The binder covered a patch formed by helices and a connecting loop on a bacterial GntR family transcriptional regulator. Leucine, phenylalanine and methionine gave this surface a nonpolar character, with arginines, aspartates and a histidine alongside them.

Target sequence: MSTNDDTLAALRIETPPITLREIALQRMRRAIISGLFGPGTRLVERTLCDHLGVSRSVIREVIRHMEAEGLVEMLPKHGPIVAPLEWDVARQIYDIRAALETTAVADCARVANDEVKAELRKALDELDQTSRQNSPLGILDATTDFYRVIFHTGGHTIAWEIVERLNSRISRLRVMTLSTANRTVSGPAQIREIFTGIENNNPEAAAAACRAHIAAATTIAEGILANK

Starting design, an 85-residue minibinder: MTKKEKYEFMEFVADVGFEIAKNKTDKQFDDAMIAVLKQFKEKFGDVDDDFIMSLYFAFHKVKDKPVDEGKKEMKKFLKKLIKKQ

A model of the two together, with the target as the first chain:
């Protein structure tokens, strides 16, 4: 294997720079949102270039992208750090999430056909799998897929871009929330209740389940972050 | 973290990391490796973030190599990293 792999690697046409940038971005994003790289951790460009095997221009672009997502903060004299998150900011994000997500869920429930319901069921199957694996990162990914279908079904693609960006800023807090009080089970259970409302084409039930899910997440997040 | 503790951690993570890498997608490997490194940070409490960051990226570089080759490369990398500190 190693001899044949070495020969093939020598013949391989290098992937486009965008692909390397995307890989680097995904690695950094995942490490930050998981809490592996904690708030205030310095992101030294030279060190990252060495570790990722990419140019300085690629690293600066990755850092700029993460700054735009709210995962990184630029300090004037110290450079980029993993962004801290204050409860006042997080609370406002949860308030916006509640408004946008309950609207999208209600609208989705009004119009969902069998194809949409099947797509949501597929996302729930993944959610159940990641819940059984006790994987907060997996639960976040599956939840994102679930809500993406909901927002697009109701024609809320602009709102989805906003929610996705805001969720990025609180991603680490969401992982911490999922790591408490058996939340890897109770969170997915609440998502299932949202689906039940959509499956029954019942906008009121779907919206109520969505509000309850976000309220529960907000309460746990407040306990984690506001008491710090 | 002592030099001895860094080498012991390196061997532990290398053994677990290569077992984790078998038959996993890049995403599954990444999530599993993050979990292992977080457990290490929790266990040793006073872990240098730069050291953890260096190991995280080093595992991605070697994950597809034969185990003996990957472990040798990780040990060489770790020696260089410890010498810098």
């Amino acid at each position: 294997m190693s001899t044949n792999d070495d020969t093939l690697a020598a013949l391989r046409i290098e992937t486009p720079p965008i692909t390397l940038r995307e890989i680097a971005l995904q690695r950094m994003r995942r490490a930050i949102i998981s809490g592996l790289f904690g708030p205030g951790t310095r992101l030294v460009e030279r060190t990252l270039c060495d570790h990722l095997g990419v140019s300085r221009s690629v690293i600066r672009e990755v850092i700029r992208h993460m700054e735009a997502e709210g995962l990184v903060e630029m300090l004037p004299k110290h450079g980029p750090i993993v962004a801290p998150l204050e409860w006042d900011v997080a609370r406002q994000i949860y308030d916006i999430r509640a408004a946008l997500e309950t609207t999208a869920v209600a609208d989705c429930a009004r119009v969902a056909n069998d194809e949409v319901k099947a797509e949501l069921r597929k996302a729930l199957d993944e959610l159940d799998q990641t819940s059984r694996q006790n994987s907060p990162l997996g639960i976040l990914d599956a939840t994102t897929d679930f809500y993406r279908v909901i927002f697009h079904t109701g024609g809320h693609t602009i709102a989805w871009e906003i929610v996705e960006r805001l969720n990025s800023r609180i991603s680490r807090l969401r992982v911490m929330t999922l790591s408490t009080a058996n939340r890897t089970v109770s969170g997915p259970a609440q998502i299932r209740e949202i689906f039940t409302g959509i499956e029954n084409n019942n906008p009121e039930a779907a919206a109520a389940a969505c509000r309850a899910h976000i309220a529960a997440a907000t309460t746990i997040a407040e306990g984690i972050l506001a008491n710090k | 973290m002592t030099k001895k503790e860094k080498y012991e951690f390196m061997e532990f993570v290398a053994d677990v990391g290569f077992e984790i890498a078998k038959n996993k997608t890049d995403k599954q490997f990444d999530d599993a490796m993050i979990a292992v490194l977080k457990q290490f940070k929790e266990k040793f409490g006073d872990v240098d973030d730069d050291f953890i960051m260096s190991l995280y990226f080093a595992f991605h570089k070697v994950k597809d190599k034969p185990v003996d080759e990957g472990k040798k490369e990780m040990k060489k990398f770790l020696k260089k990293l410890i010498k810098k500190q």

All structures and binding outcomes described here were predicted, and none was measured.

At the start, binder helix 2 lay against target R30, S34 and L36. On helix 3, binder Y56 met target R27, A31, L36 and F37, while binder F57 met target M28, F37, L48, H51 and L52. Each step edited the template, meaning the best design so far.

Step 1 combined A32I, K38L, F59S and K63M, which were likely beneficial for binding relative to the starting design. On helix 2, K38L gave up a hydrogen bond to the backbone of target S34 but kept contact with target L36, a plausible partner for leucine. Binder positions 32 and 59 had no steady contact, and loop position 63 lost a marginal one with target R27. Elsewhere, binder D30 gained a salt bridge to target R30. No single edit could be credited, and all four were carried forward.

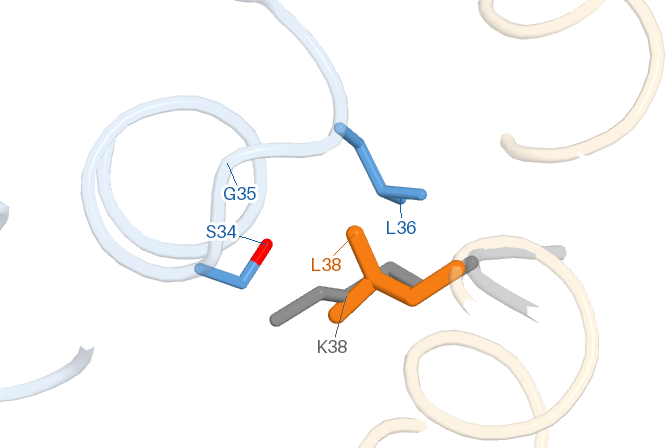
K38L near target S34, G35 and L36, with the old side chain gray, the new one orange and target residues blue. Here and below, any dashes link polar atoms that lie close in one sampled model; the text goes by what most predictions agree on, which may be fewer bonds.

In step 2, given D50Q and S54A on helix 3, predicted binding rose. Binder position 50, previously without a steady partner, now hydrogen-bonded to the backbone of target R42. The alanine surrendered serine's hydrogen bond to target H51, while binder M53 gained packing against that histidine. Either new contact may have outweighed the loss, and both edits joined the template.

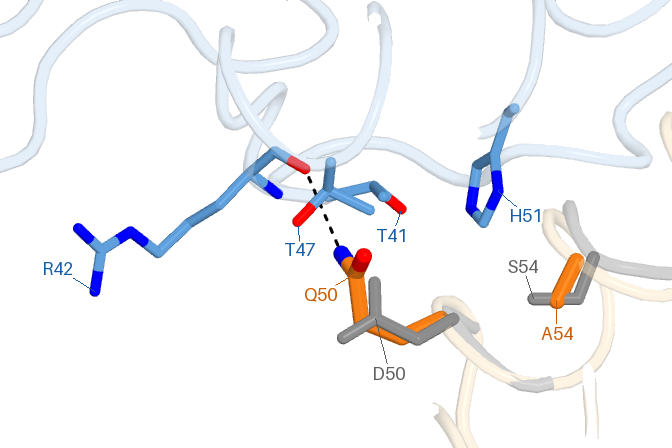
D50Q and S54A with target T41, R42, T47 and H51.

In step 3, the binder bearing A54H, H60F, K61R and F77M was predicted to engage the target less tightly than the template. Binder H54 reached target T47 and hydrogen-bonded to target H51, and binder F60 stayed against target R27. However, K61R traded a hydrogen bond to the backbone of target D50 for contact with target H51, which binder positions 53 and 77 no longer touched. Crowding around that histidine was a possible cause, and the edits were dropped.

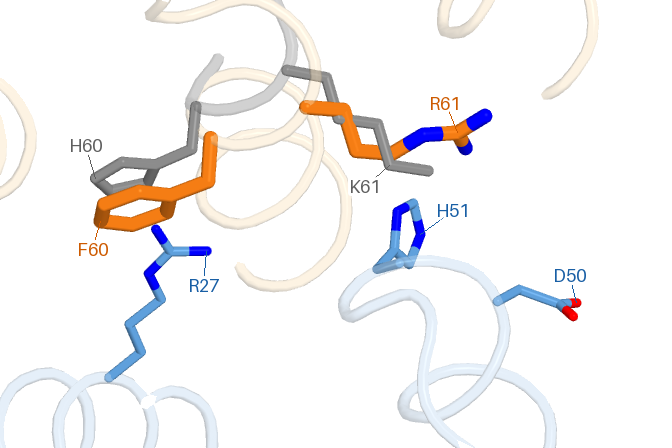
K61R and H60F with target R27, D50 and H51.

With D31T and H60Y, the binder of step 4 was expected to bind less avidly than the template. Binder Y60 still rested on target R27, but the neutral threonine on helix 2 could not keep aspartate's salt bridge to target R30. The bridge from binder D26 to target R27 also disappeared. Lost charge pairing may have contributed, and neither edit was kept.

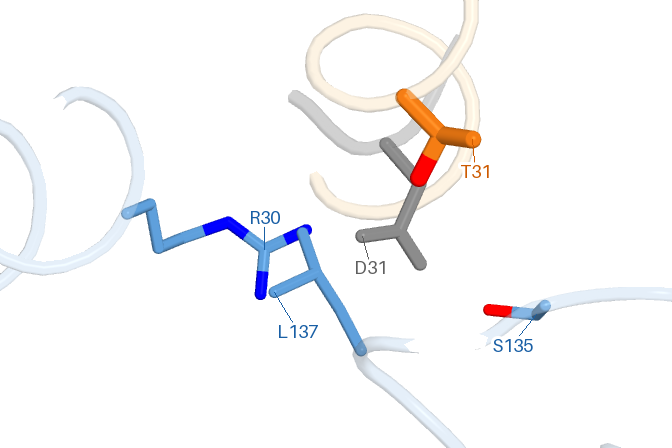
D31T with target R30, S135 and L137.

For the D49L, M53S, A54Y and F57S variant of step 5, the modelled interface bound far worse. No reliable pose emerged, so only the old contacts offered clues. Binder D49 had hydrogen-bonded to target T41, and binder M53 and F57 had both covered target F37 and H51. Small polar serines probably could not replace that packing, and the template stayed unchanged.

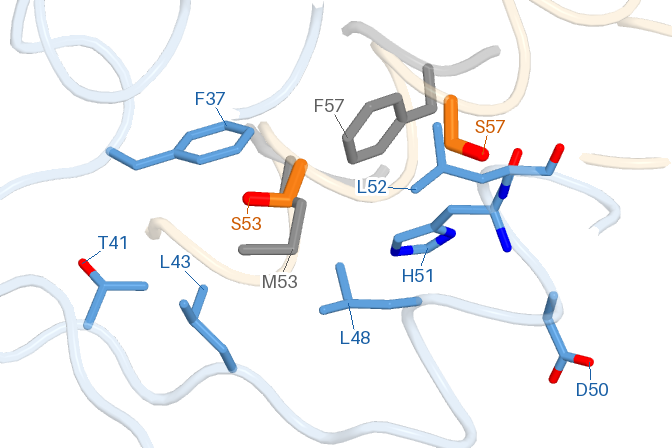
F57S and M53S laid onto the template's pose, near target F37, L48, H51 and L52.

Step 6 made K27N, Y56K, H60R and F77Y, which were likely very detrimental to binding. The variant could not be placed with confidence and was discarded. Binder K27 had formed a salt bridge with target D141, and binder Y56 had combined nonpolar packing with a hydrogen bond to the backbone of target R27. Removing both while putting positive charges beside that arginine was plausibly costly.

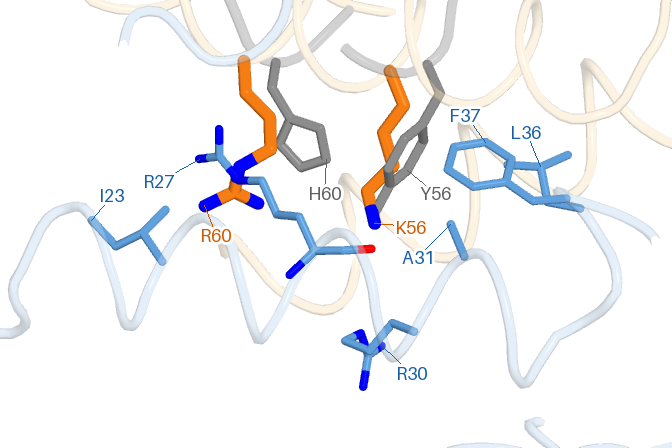
Y56K and H60R laid onto the template's pose, near target R27, A31, L36 and F37.

In step 7, given D31E, L37M, Y56F and F57P, predicted binding dropped sharply, leaving no dependable pose. The helix 2 edits were chemically mild changes facing target R30 and L36. On helix 3, however, Y56F removed a hydrogen-bonding hydroxyl, and F57P replaced a well-packed ring with a residue that disrupts helices. Proline was a natural suspect, though not isolated, and the set was rejected.

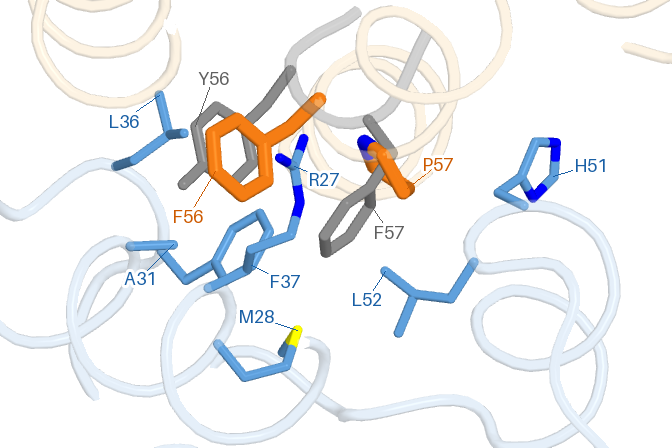
Y56F and F57P with target R27, M28, F37 and H51.

The step 8 binder, bearing D30R, Q50D, F57P and K84S, was predicted to engage the target far less tightly than the template. Its placement was uncertain, and no edit was retained. Besides again removing the ring at binder position 57, the edits turned a salt-bridge partner of target R30 into a like charge and took away the glutamine that had reached target R42. Any of these could have hurt.

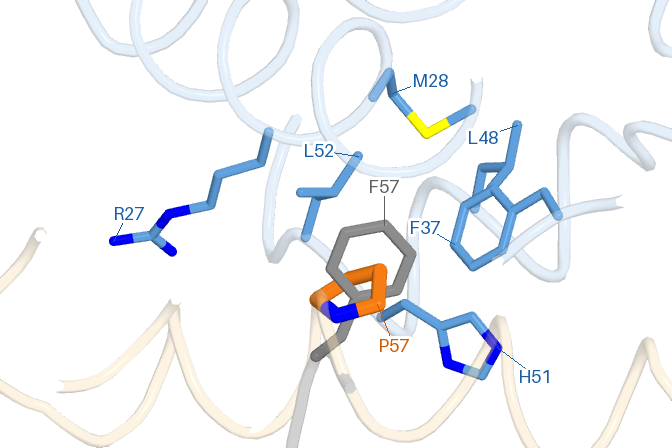
F57P laid onto the template's pose, near target M28, F37, H51 and L52.

With Q50W and A54Q, the binder of step 9 was expected to bind less avidly. Tryptophan exchanged the hydrogen bond to target R42 for packing against target T47 and L48, and binder Q54 hydrogen-bonded to target H51. Meanwhile, binder M53 lost target H51 and binder Y56 lost target F37. The larger side chains may have disturbed their neighbours' packing, and the template stood.

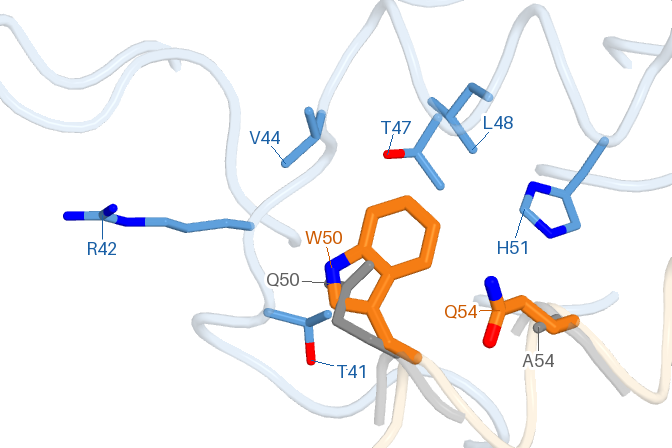
Q50W and A54Q with target R42, T47, L48 and H51.

For the F12K, D30N, L37I and F77W variant of step 10, the modelled interface bound better. Binder K12 on helix 1 had no steady contact, I37 still met target L36, and W77 on helix 4 only grazed target H51. D30N gave up a salt bridge to target R30, while binder D31 and I34 gained packing against target L137 and L36, respectively. These mixed changes did not clearly explain the gain. All four edits entered the template.

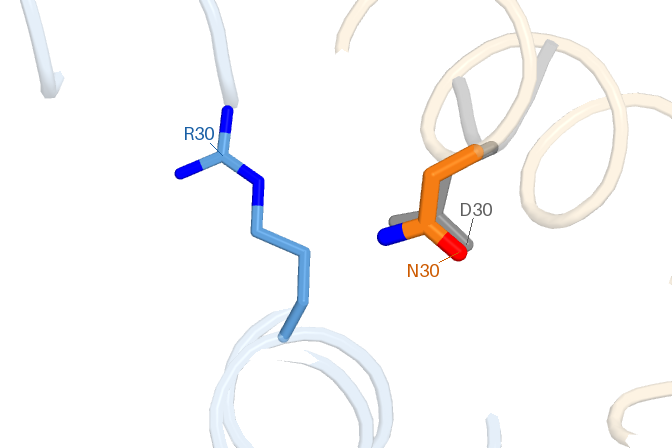
D30N beside target R30.

Step 11 made H60F alone, which was likely beneficial relative to the template. Both old and new rings on helix 3 lay against target R27, and binder N30 gained packing against target R30. Phenylalanine may have offered a better face to arginine's long side chain and flat charged group. The edit was kept, and its result suggested that step 3 had suffered from the accompanying edits or the different template.

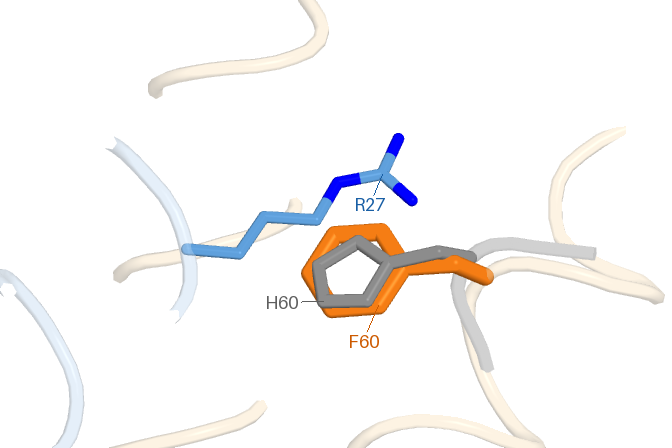
H60F beside target R27.

In step 12, given Q50I, M53A, Y56K and F57Y, predicted binding fell steeply. No trustworthy pose remained, and the edits were set aside. Isoleucine could not supply glutamine's hydrogen bond to target R42, and the other edits all altered side chains that had covered target F37. Their shared nonpolar surface was probably broken up.

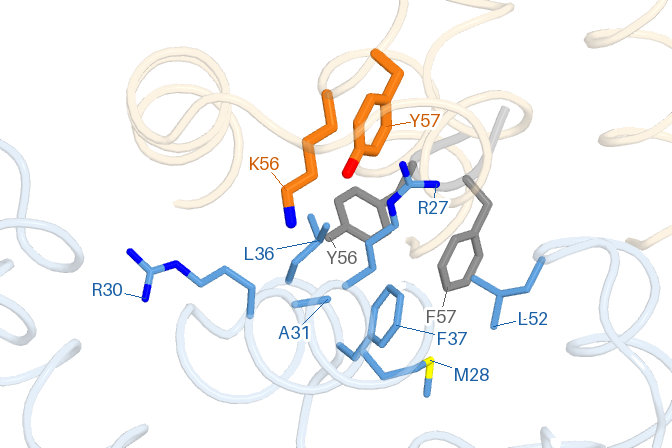
Y56K and F57Y laid onto the template's pose, near target R27, M28, L36 and F37.

In step 13, the binder bearing only F57L was predicted to engage the target less tightly than the template. Leucine retained target M28, H51 and L52 but no longer reached target F37, and binder M53 lost target H51. New contacts from binder A54 and K61 apparently did not compensate. Nonpolar character alone seemed insufficient here, and phenylalanine stayed.

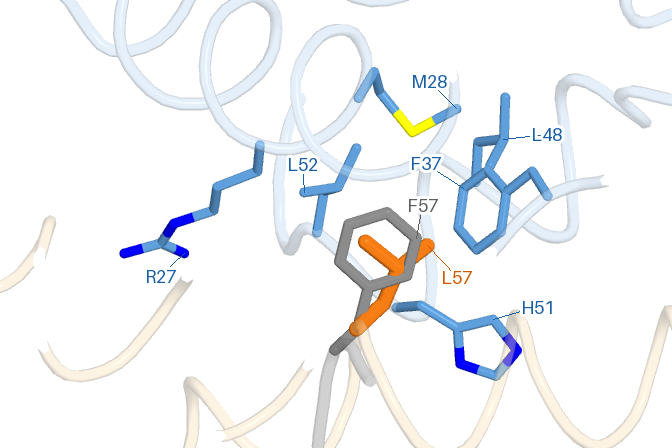
F57L with target M28, F37, H51 and L52.

With Y56D and F60M, the binder of step 14 was expected to bind far less avidly. Aspartate formed a salt bridge with target R27 but lost target A31, while methionine touched target I23 and R27. The new bridge apparently could not repay losing both rings and placing a charge against target L36 and F37. Neither edit was adopted.

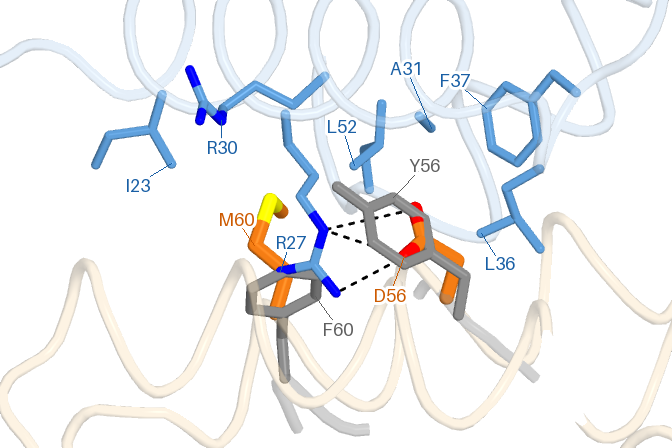
Y56D and F60M with target I23, R27, A31, L36 and F37.

For the D31E, A54S, Y56D and K84H variant of step 15, the modelled interface bound far worse, and no credible pose was found. Y56D again put a charge where a ring had packed. The edits also changed binder D31 and K84, salt-bridge partners of target R30 and D50, respectively, so the cause could not be isolated. The set was dropped.

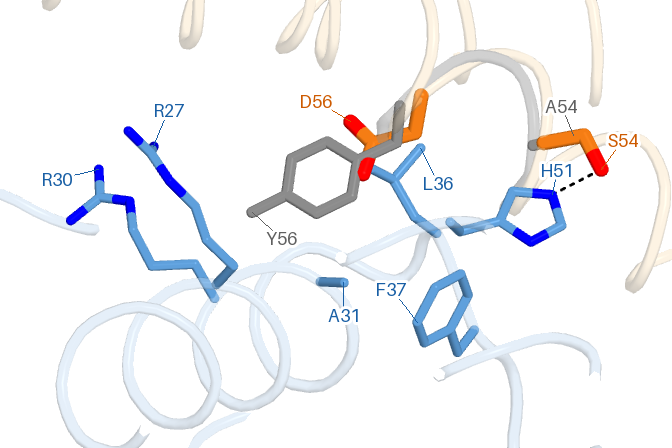
Y56D and A54S with target R27, A31, L36, F37 and H51.

The best design was therefore the template from step 11, carrying F12K, D30N, A32I, L37I, K38L, D50Q, S54A, F59S, H60F, K63M and F77W. It was predicted to bind far better than the start, with a confidently modelled interface.

Final sequence: MTKKEKYEFMEKVADVGFEIAKNKTDKQFNDIMIAVILQFKEKFGDVDDQFIMALYFASFKVMDKPVDEGKKEMKKWLKKLIKKQ

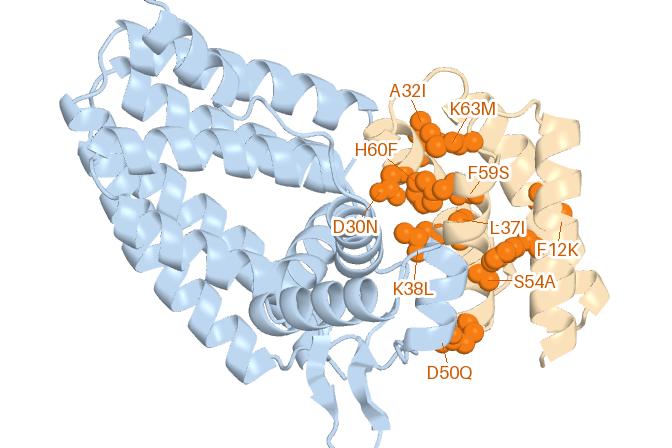
The final complex, with the target pale blue, the binder pale orange and side chains that differ from the start as orange spheres.

Overall, the predictions favored aromatic side chains along binder helix 3: Y56 against target A31, L36, F37 and the R27 backbone, F57 against target M28, F37, H51 and L52, and F60 against target R27. Single edits supported the choices at 57 and 60, whereas the other preferences rested on grouped edits and contacts. These included nonpolar binder I34, I37, L38 and I52 around target L36, binder M53 over target F37 and H51, and a small alanine at binder position 54. Among polar contacts, the favored design paired binder Q50 with the backbone of target R42, and binder K27, D31 and K84 with target D141, R30 and D50, respectively. The predictions disfavored variants with a charge at binder position 56, a replacement for phenylalanine at 57 or bulk at 54, even where these brought new contacts.